Single swaps in a nanobody modelled against a Eubacteriales transcriptional regulator

The starting design was a 119-residue nanobody (VHH) seated against helices and adjoining loops of its target, the C-terminal region of a transcriptional regulatory protein from Eubacteriales. All structures, and whether each swap strengthened, weakened or maintained binding, were predicted computationally rather than measured.

Target sequence: MNPIINRKQDILYKDLAVDLTAHRVSRAGHELLLTPREFALLAVLVTHCDTALSRSQLLEAAWGYAFIGESRTVDVHINRLRRKLGLQNDIQTVYKVGYRLNSAN

Starting design: QVQLVETGGGLVQPGGSLRLSCAASGFIVGLYTMGWARQVPGKGLEWVSRINIAGDTLYQDSVKGRFTISRDNAKSTVYLQMNSLKPEDTAVYYCAKAGLFGSFSGALWGQGTQVTVSS

Structure prediction before any mutation:
Amino acid sequence: MNPIINRKQDILYKDLAVDLTAHRVSRAGHELLLTPREFALLAVLVTHCDTALSRSQLLEAAWGYAFIGESRTVDVHINRLRRKLGLQNDIQTVYKVGYRLNSAN
Amino acid sequence: QVQLVETGGGLVQPGGSLRLSCAASGFIVGLYTMGWARQVPGKGLEWVSRINIAGDTLYQDSVKGRFTISRDNAKSTVYLQMNSLKPEDTAVYYCAKAGLFGSFSGALWGQGTQVTVSS
């Protein structure tokens, strides 16, 4: 199922409610705590469902000029998102490309 | 359609303060790097400040400690608080929206608001 943007700029992804205004994510009314960086990464993925985004694209979108370090920082944060949100089967590693959040299985 | 409208400019004495507002429509402000640039009379356009999705801020050295960029996603508004203003801050200030991946190549710009610092 593709995310649905509503009038409060919320996106519904499975049982997750992603509040793009408040920069918060919840499941069944309970907030799941993300750092600002983790939320930025999620926001980029959820607004580009089914699009494989390269590590460079993700770095630029979620870090930009604030990035200091290696591109593997994206991998660490993707793994954190997978764990914190239960998206291990939804955020797909796309070999030689990057990462993709699948809209439906 | 995507629009940026700057307000809050004006005439102020040296040492004074102004707060610029950038009202955005047609997109989600919190999904983009936003920024302020200024056109100083007789000089080119120069960057002043930026804020990215995660809330990291960046400032030109000449305004650090005096200017503060912020945003209110619920109001679709980006602000520039300008304190301790100096005559060299006189410029037309523009709000800018970067592309989705943070590039200001092809950025969307507002119409600008004049700030004049003079005794």

Residues are numbered sequentially along each chain, not by an antibody scheme. In the binder's CDR1, I28 rested against target Q9 and L20, and L31 against target L20 and T47. CDR2 gathered around the target loop bearing Y65 and reached the helical target residues P36, R37 and A40. In CDR3, L100 met target H48, while F101 lay against target L53, Q57 and A61. Framework N73 hydrogen-bonded to target T21 and H23. Each swap was made in the binder and compared with the parent sequence, the best design at that point.

(1) A54V, in CDR2, was disfavored by the calculation. Alanine had fitted against target P36 and R37, whereas the valine variant could not be placed reliably on the target. There was probably too little room beside this helix for a branched side chain.

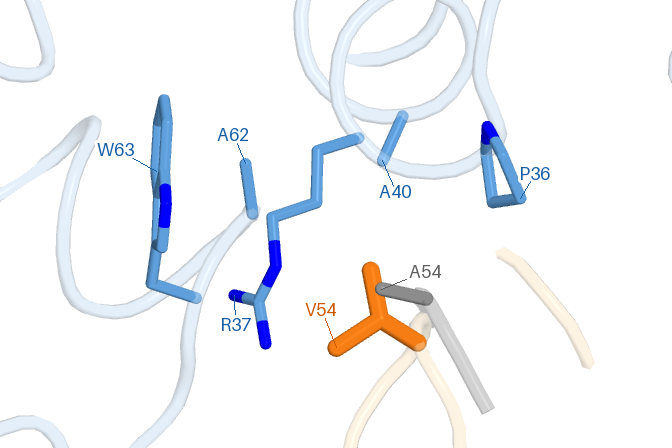
A54V beside target P36, R37 and A40, with the old side chain in gray, the new one in orange and target residues in blue. These views use one predicted model apiece and draw its polar contacts as dashes; a bond that most other predictions lack is treated as absent in the text.

(2) T57L, in CDR2, was predicted to bind better and was carried forward. Threonine and leucine both only grazed target Y65, so the contacts did not explain the gain.

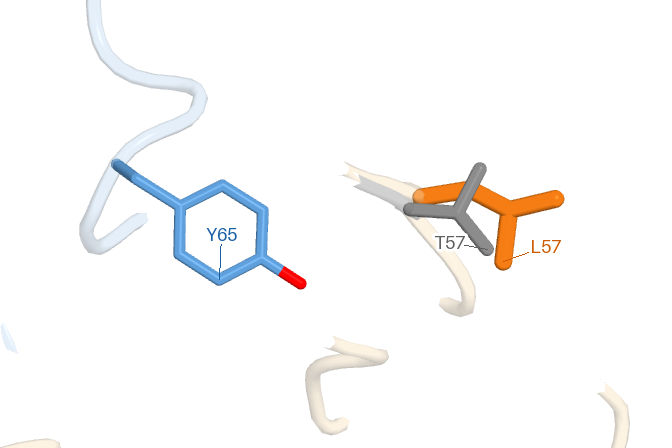
T57L beside target Y65.

(3) L58F, in CDR2, was strongly disfavored by the calculation. Leucine had lain against target Y65, and with phenylalanine no dependable binding arrangement emerged. Although aromatic rings often pair well, this larger, more rigid side chain may not have fitted beside the tyrosine.

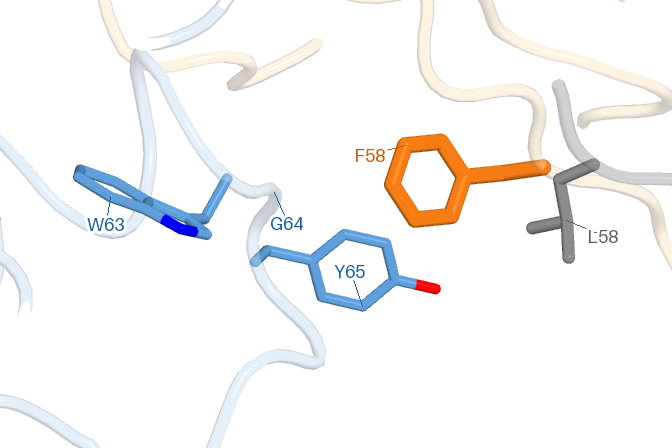
L58F with target W63, G64 and Y65.

(4) I28N, in CDR1, was predicted to bind far worse. Isoleucine had contacted target Q9 and L20, but the asparagine variant gave no trustworthy model of the complex. A polar amide was presumably a poor partner for the nonpolar target leucine.

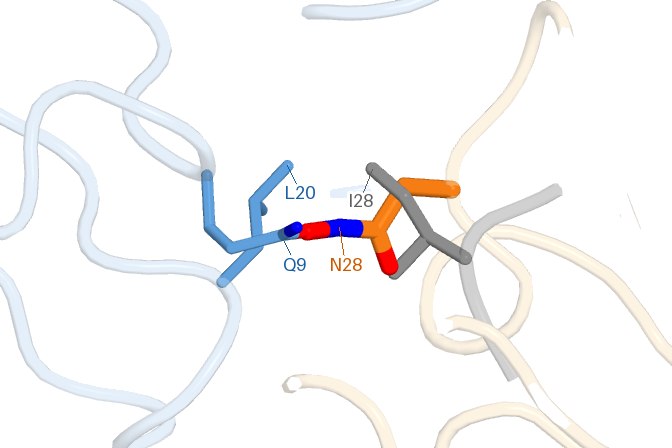
I28N with target Q9 and L20.

(5) With L31F, in CDR1, predicted binding was much worse. Leucine had nestled against target L20 and T47, while the variant's position on the target was uncertain. Since phenylalanine is also hydrophobic, size or shape was the likely difficulty.

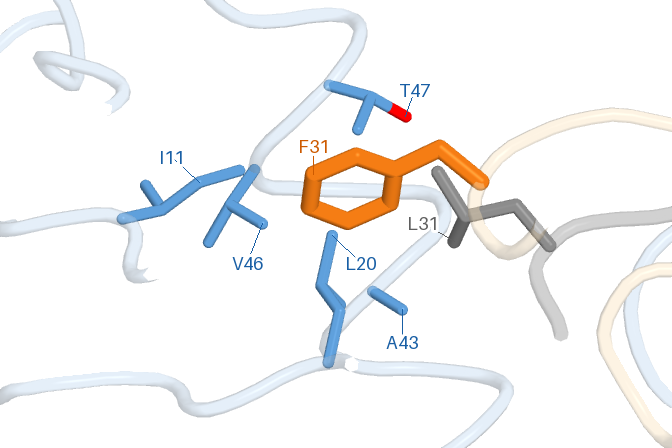
L31F near target L20, A43 and T47.

(6) I28T was disfavored by the calculation. Threonine kept the contacts that isoleucine made with target Q9 and L20. It shares isoleucine's branched shape but is smaller and carries a hydroxyl, so it probably offered those neighbours less nonpolar surface.

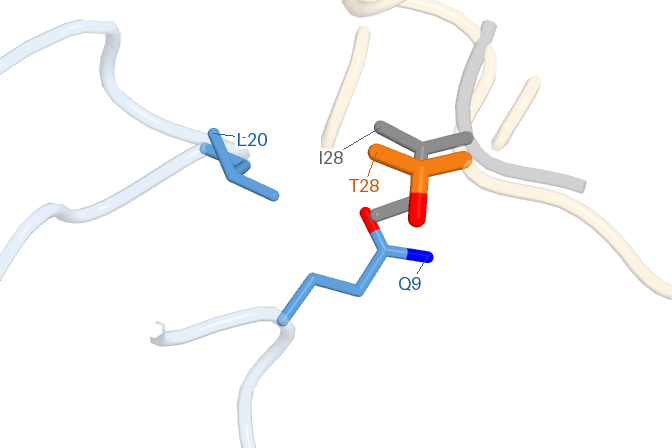
I28T with target Q9 and L20.

(7) I28Y left predicted binding about the same, and the parent sequence kept isoleucine. Tyrosine touched target Q9 and L20 and also reached target I5, but binder L31 lost its contact with target L20. Gain and loss may have cancelled. Together with trials 4 and 6, this suggested that position 28 needed ample nonpolar surface more than one exact shape.

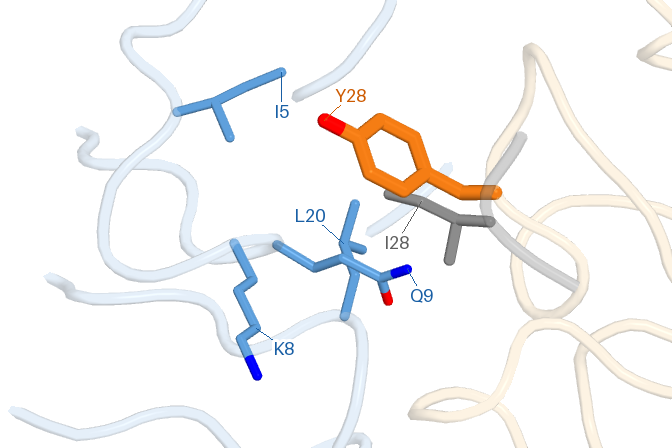
I28Y among target I5, K8, Q9 and L20.

(8) L100D, in CDR3, was favored by the calculation and joined T57L in the parent sequence. Leucine had leaned on target H48, which aspartate only brushed, while binder F101 gained a contact with target V44. The shorter, charged side chain may have let the neighbouring ring settle more fully against the target. No salt bridge to the histidine was seen.

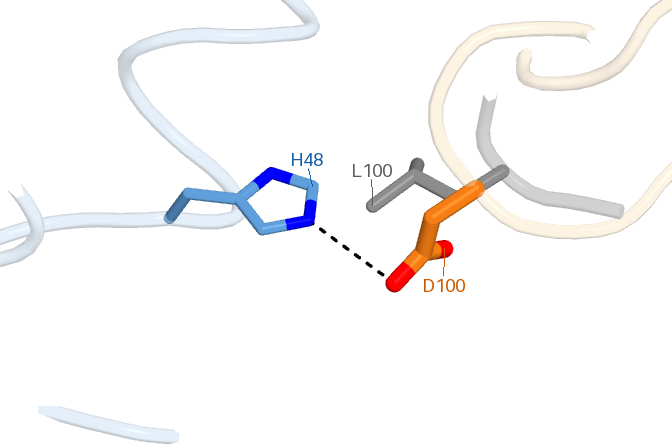
L100D beside target H48.

(9) D56E, in CDR2, was predicted to bind far worse. Aspartate had combined a salt bridge to target R37, a backbone hydrogen bond to target Y65 and contact with target A66. Glutamate retained only the salt bridge, and a regained hydrogen bond from binder N73 to target H23 did not compensate. The charge was unchanged, so the extra methylene probably spoiled the fit against the target loop.

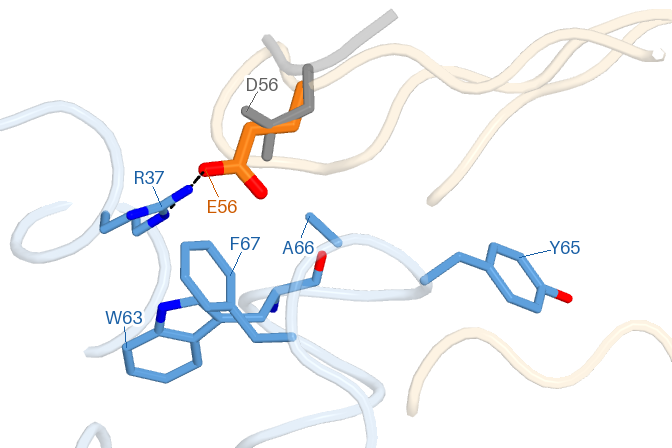
D56E with target R37, Y65 and A66.

(10) A54V, now made in the T57L/L100D background, was strongly disfavored by the calculation. Alanine's fit against target P36 and R37 again gave way to a complex that could not be modelled with confidence. The intervening swaps had apparently opened no extra space here.

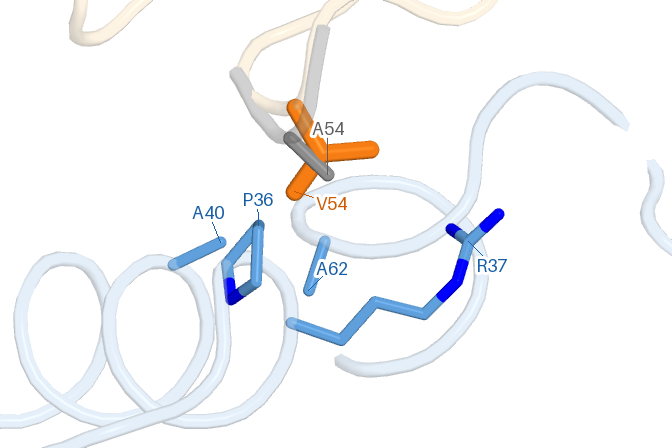
A54V near target P36, R37, A40 and A62.

(11) The R50L variant, altered in CDR2, was predicted to bind worse. Like arginine, leucine lay against target Y65 and made a backbone hydrogen bond to it. These unchanged contacts left the decline unexplained.

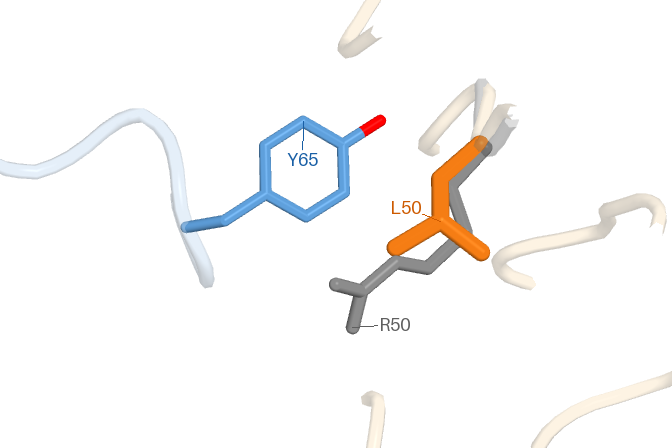
R50L beside target Y65.

(12) F101K, in CDR3, gave a variant that the calculation heavily disfavored. Phenylalanine had covered target V44, H48, L53, Q57 and A61, whereas lysine contacted only target E60. A flexible, charged side chain was probably unsuited to this largely nonpolar patch, even with an acidic residue nearby.

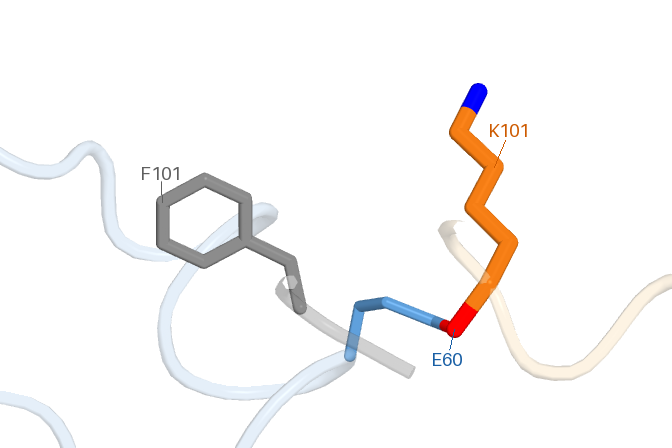
F101K with target E60, the old binder superimposed on the new pose.

(13) G102K, in CDR3, was predicted to bind worse. Glycine had made glancing contact with target E60 and A61. Lysine only skimmed that glutamate and formed no salt bridge, although binder S103 gained a backbone hydrogen bond to it. The contacts gave no clear cause, but the loop may have relied on glycine's flexibility or small size.

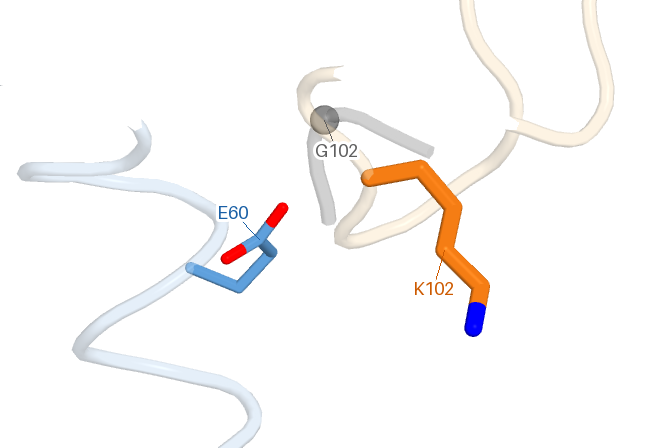
G102K beside target E60.

(14) L31W was strongly disfavored by the calculation. Leucine had sat against target L20 and T47, and the tryptophan variant found no convincing placement. As with phenylalanine, an aromatic ring appeared too bulky for the site.

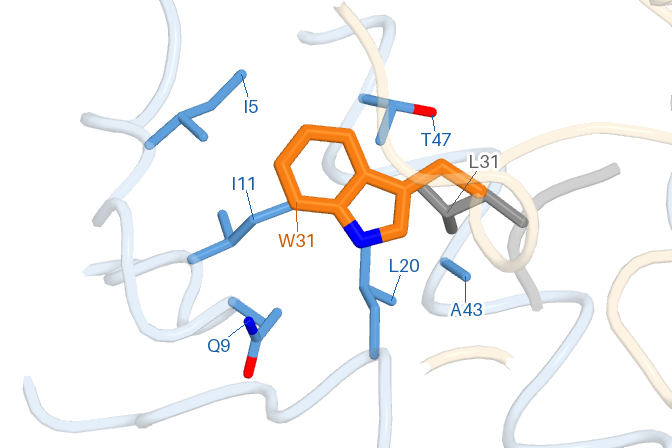
L31W among target I11, L20, A43 and T47.

(15) For L31Q, predicted binding was far worse. Glutamine is closer to leucine in size, yet it too yielded no reliable complex. The swaps at this position together implied that the site by target L20 and T47 required both moderate size and nonpolar character.

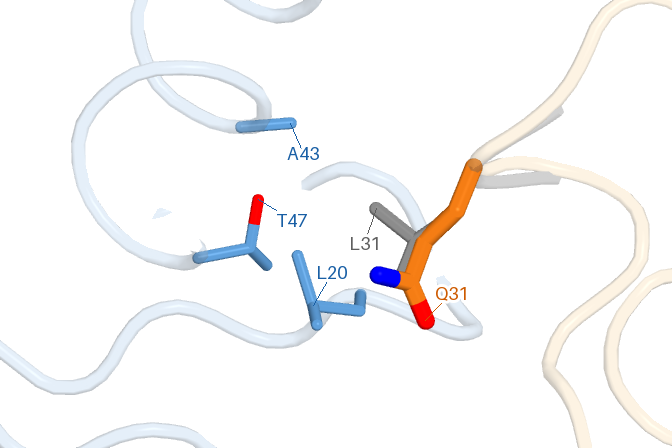
L31Q with target L20, A43 and T47.

(16) N52F, in CDR2, was predicted to bind much worse. Asparagine had hydrogen-bonded to the backbone of target W63 and held target Y65 through close contact and a backbone hydrogen bond. Phenylalanine touched only target G64. Binder R50 and I51 also lost their backbone hydrogen bonds to target Y65, and R50 no longer lay against it. The ring probably pushed the two loops out of alignment.

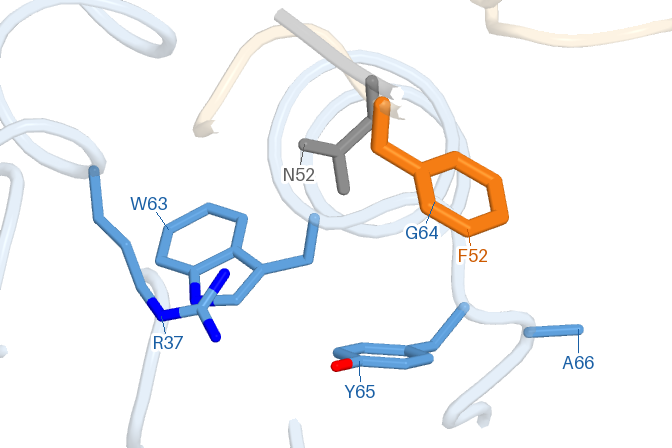
N52F with target W63, G64, Y65 and A66.

(17) N52A was roughly neutral in the calculation and was not carried forward. Alanine gave up asparagine's hydrogen bonds, and binder R50 and I51 again lost their hold on target Y65. However, alanine rested against target W63, binder L31 reached target A43, and binder I53 gained both contact and a backbone-to-backbone hydrogen bond with target A62. The small side chain seemed to permit a compensating fit that phenylalanine could not adopt.

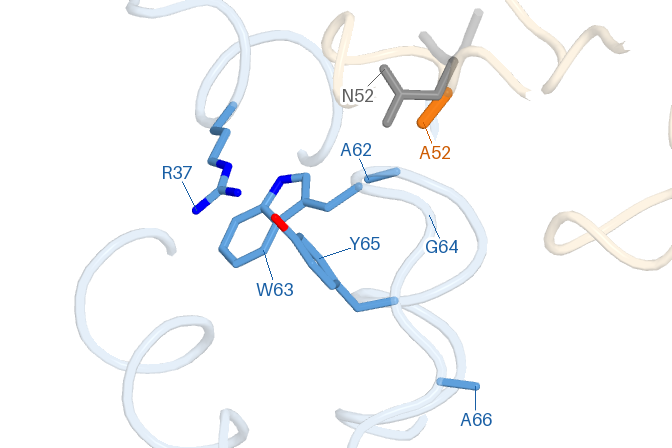
N52A with target A62, W63, G64 and Y65.

(18) F101Y was disfavored by the calculation. Tyrosine preserved the contacts with target H48, L53 and A61 but lost those with target V44 and Q57. The added hydroxyl may have shifted the ring, although the predicted penalty was smaller than for lysine.

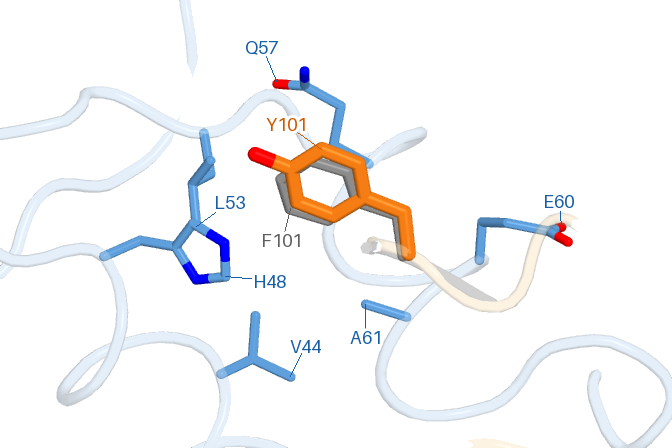
F101Y among target V44, H48, L53, Q57 and A61.

(19) I53N, in CDR2, was predicted to bind far worse. Isoleucine had pressed against target A40, while the asparagine variant could not be positioned with any certainty. An alanine methyl group offers an amide no hydrogen-bonding partner, so the loss of hydrophobic contact was a plausible cause.

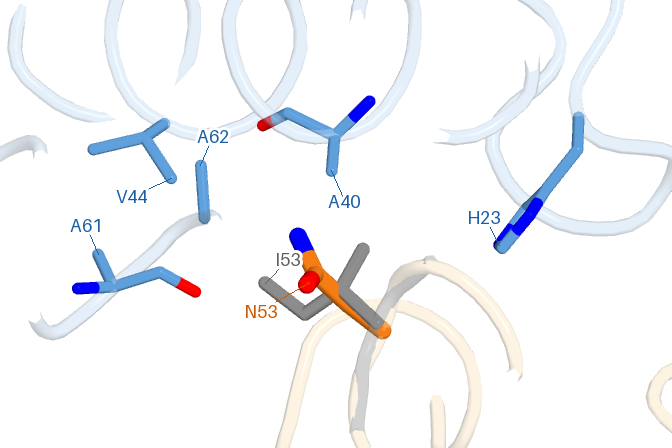
I53N near target H23, A40, V44 and A62, the variant superimposed on the earlier design's pose.

The best design overall was T57L/L100D. It was predicted to bind far better than the starting design, and its interface was modelled with moderate confidence.

Final design: QVQLVETGGGLVQPGGSLRLSCAASGFIVGLYTMGWARQVPGKGLEWVSRINIAGDLLYQDSVKGRFTISRDNAKSTVYLQMNSLKPEDTAVYYCAKAGDFGSFSGALWGQGTQVTVSS

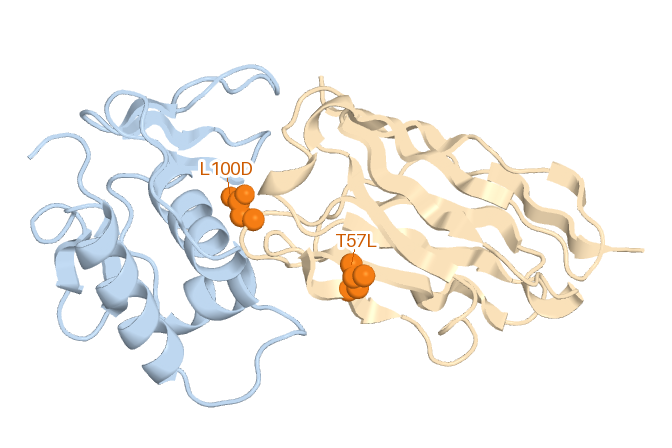
The whole final complex, with the target in pale blue, the binder in pale orange and the side chains changed by T57L/L100D as orange spheres.

Overall, the predictions favored well-fitted nonpolar side chains on the binder: leucine at 31 against target L20 and T47, isoleucine at 53 against target A40, and phenylalanine at 101 across target V44, H48, L53, Q57 and A61. Position 28 accepted isoleucine or tyrosine. Around target R37 and Y65, the predictions favored a CDR2 with arginine at 50, asparagine or alanine at 52, alanine at 54, aspartate at 56 and leucine at 58. At the edge of the interface, leucine at 57 and aspartate at 100 were preferred despite making little direct contact. The calculations argued against added bulk at binder positions 31, 52, 54 and 58, a longer acid at 56, leucine at 50, lysine at 102, small polar residues at 28, and more polar side chains at 31, 53 and 101.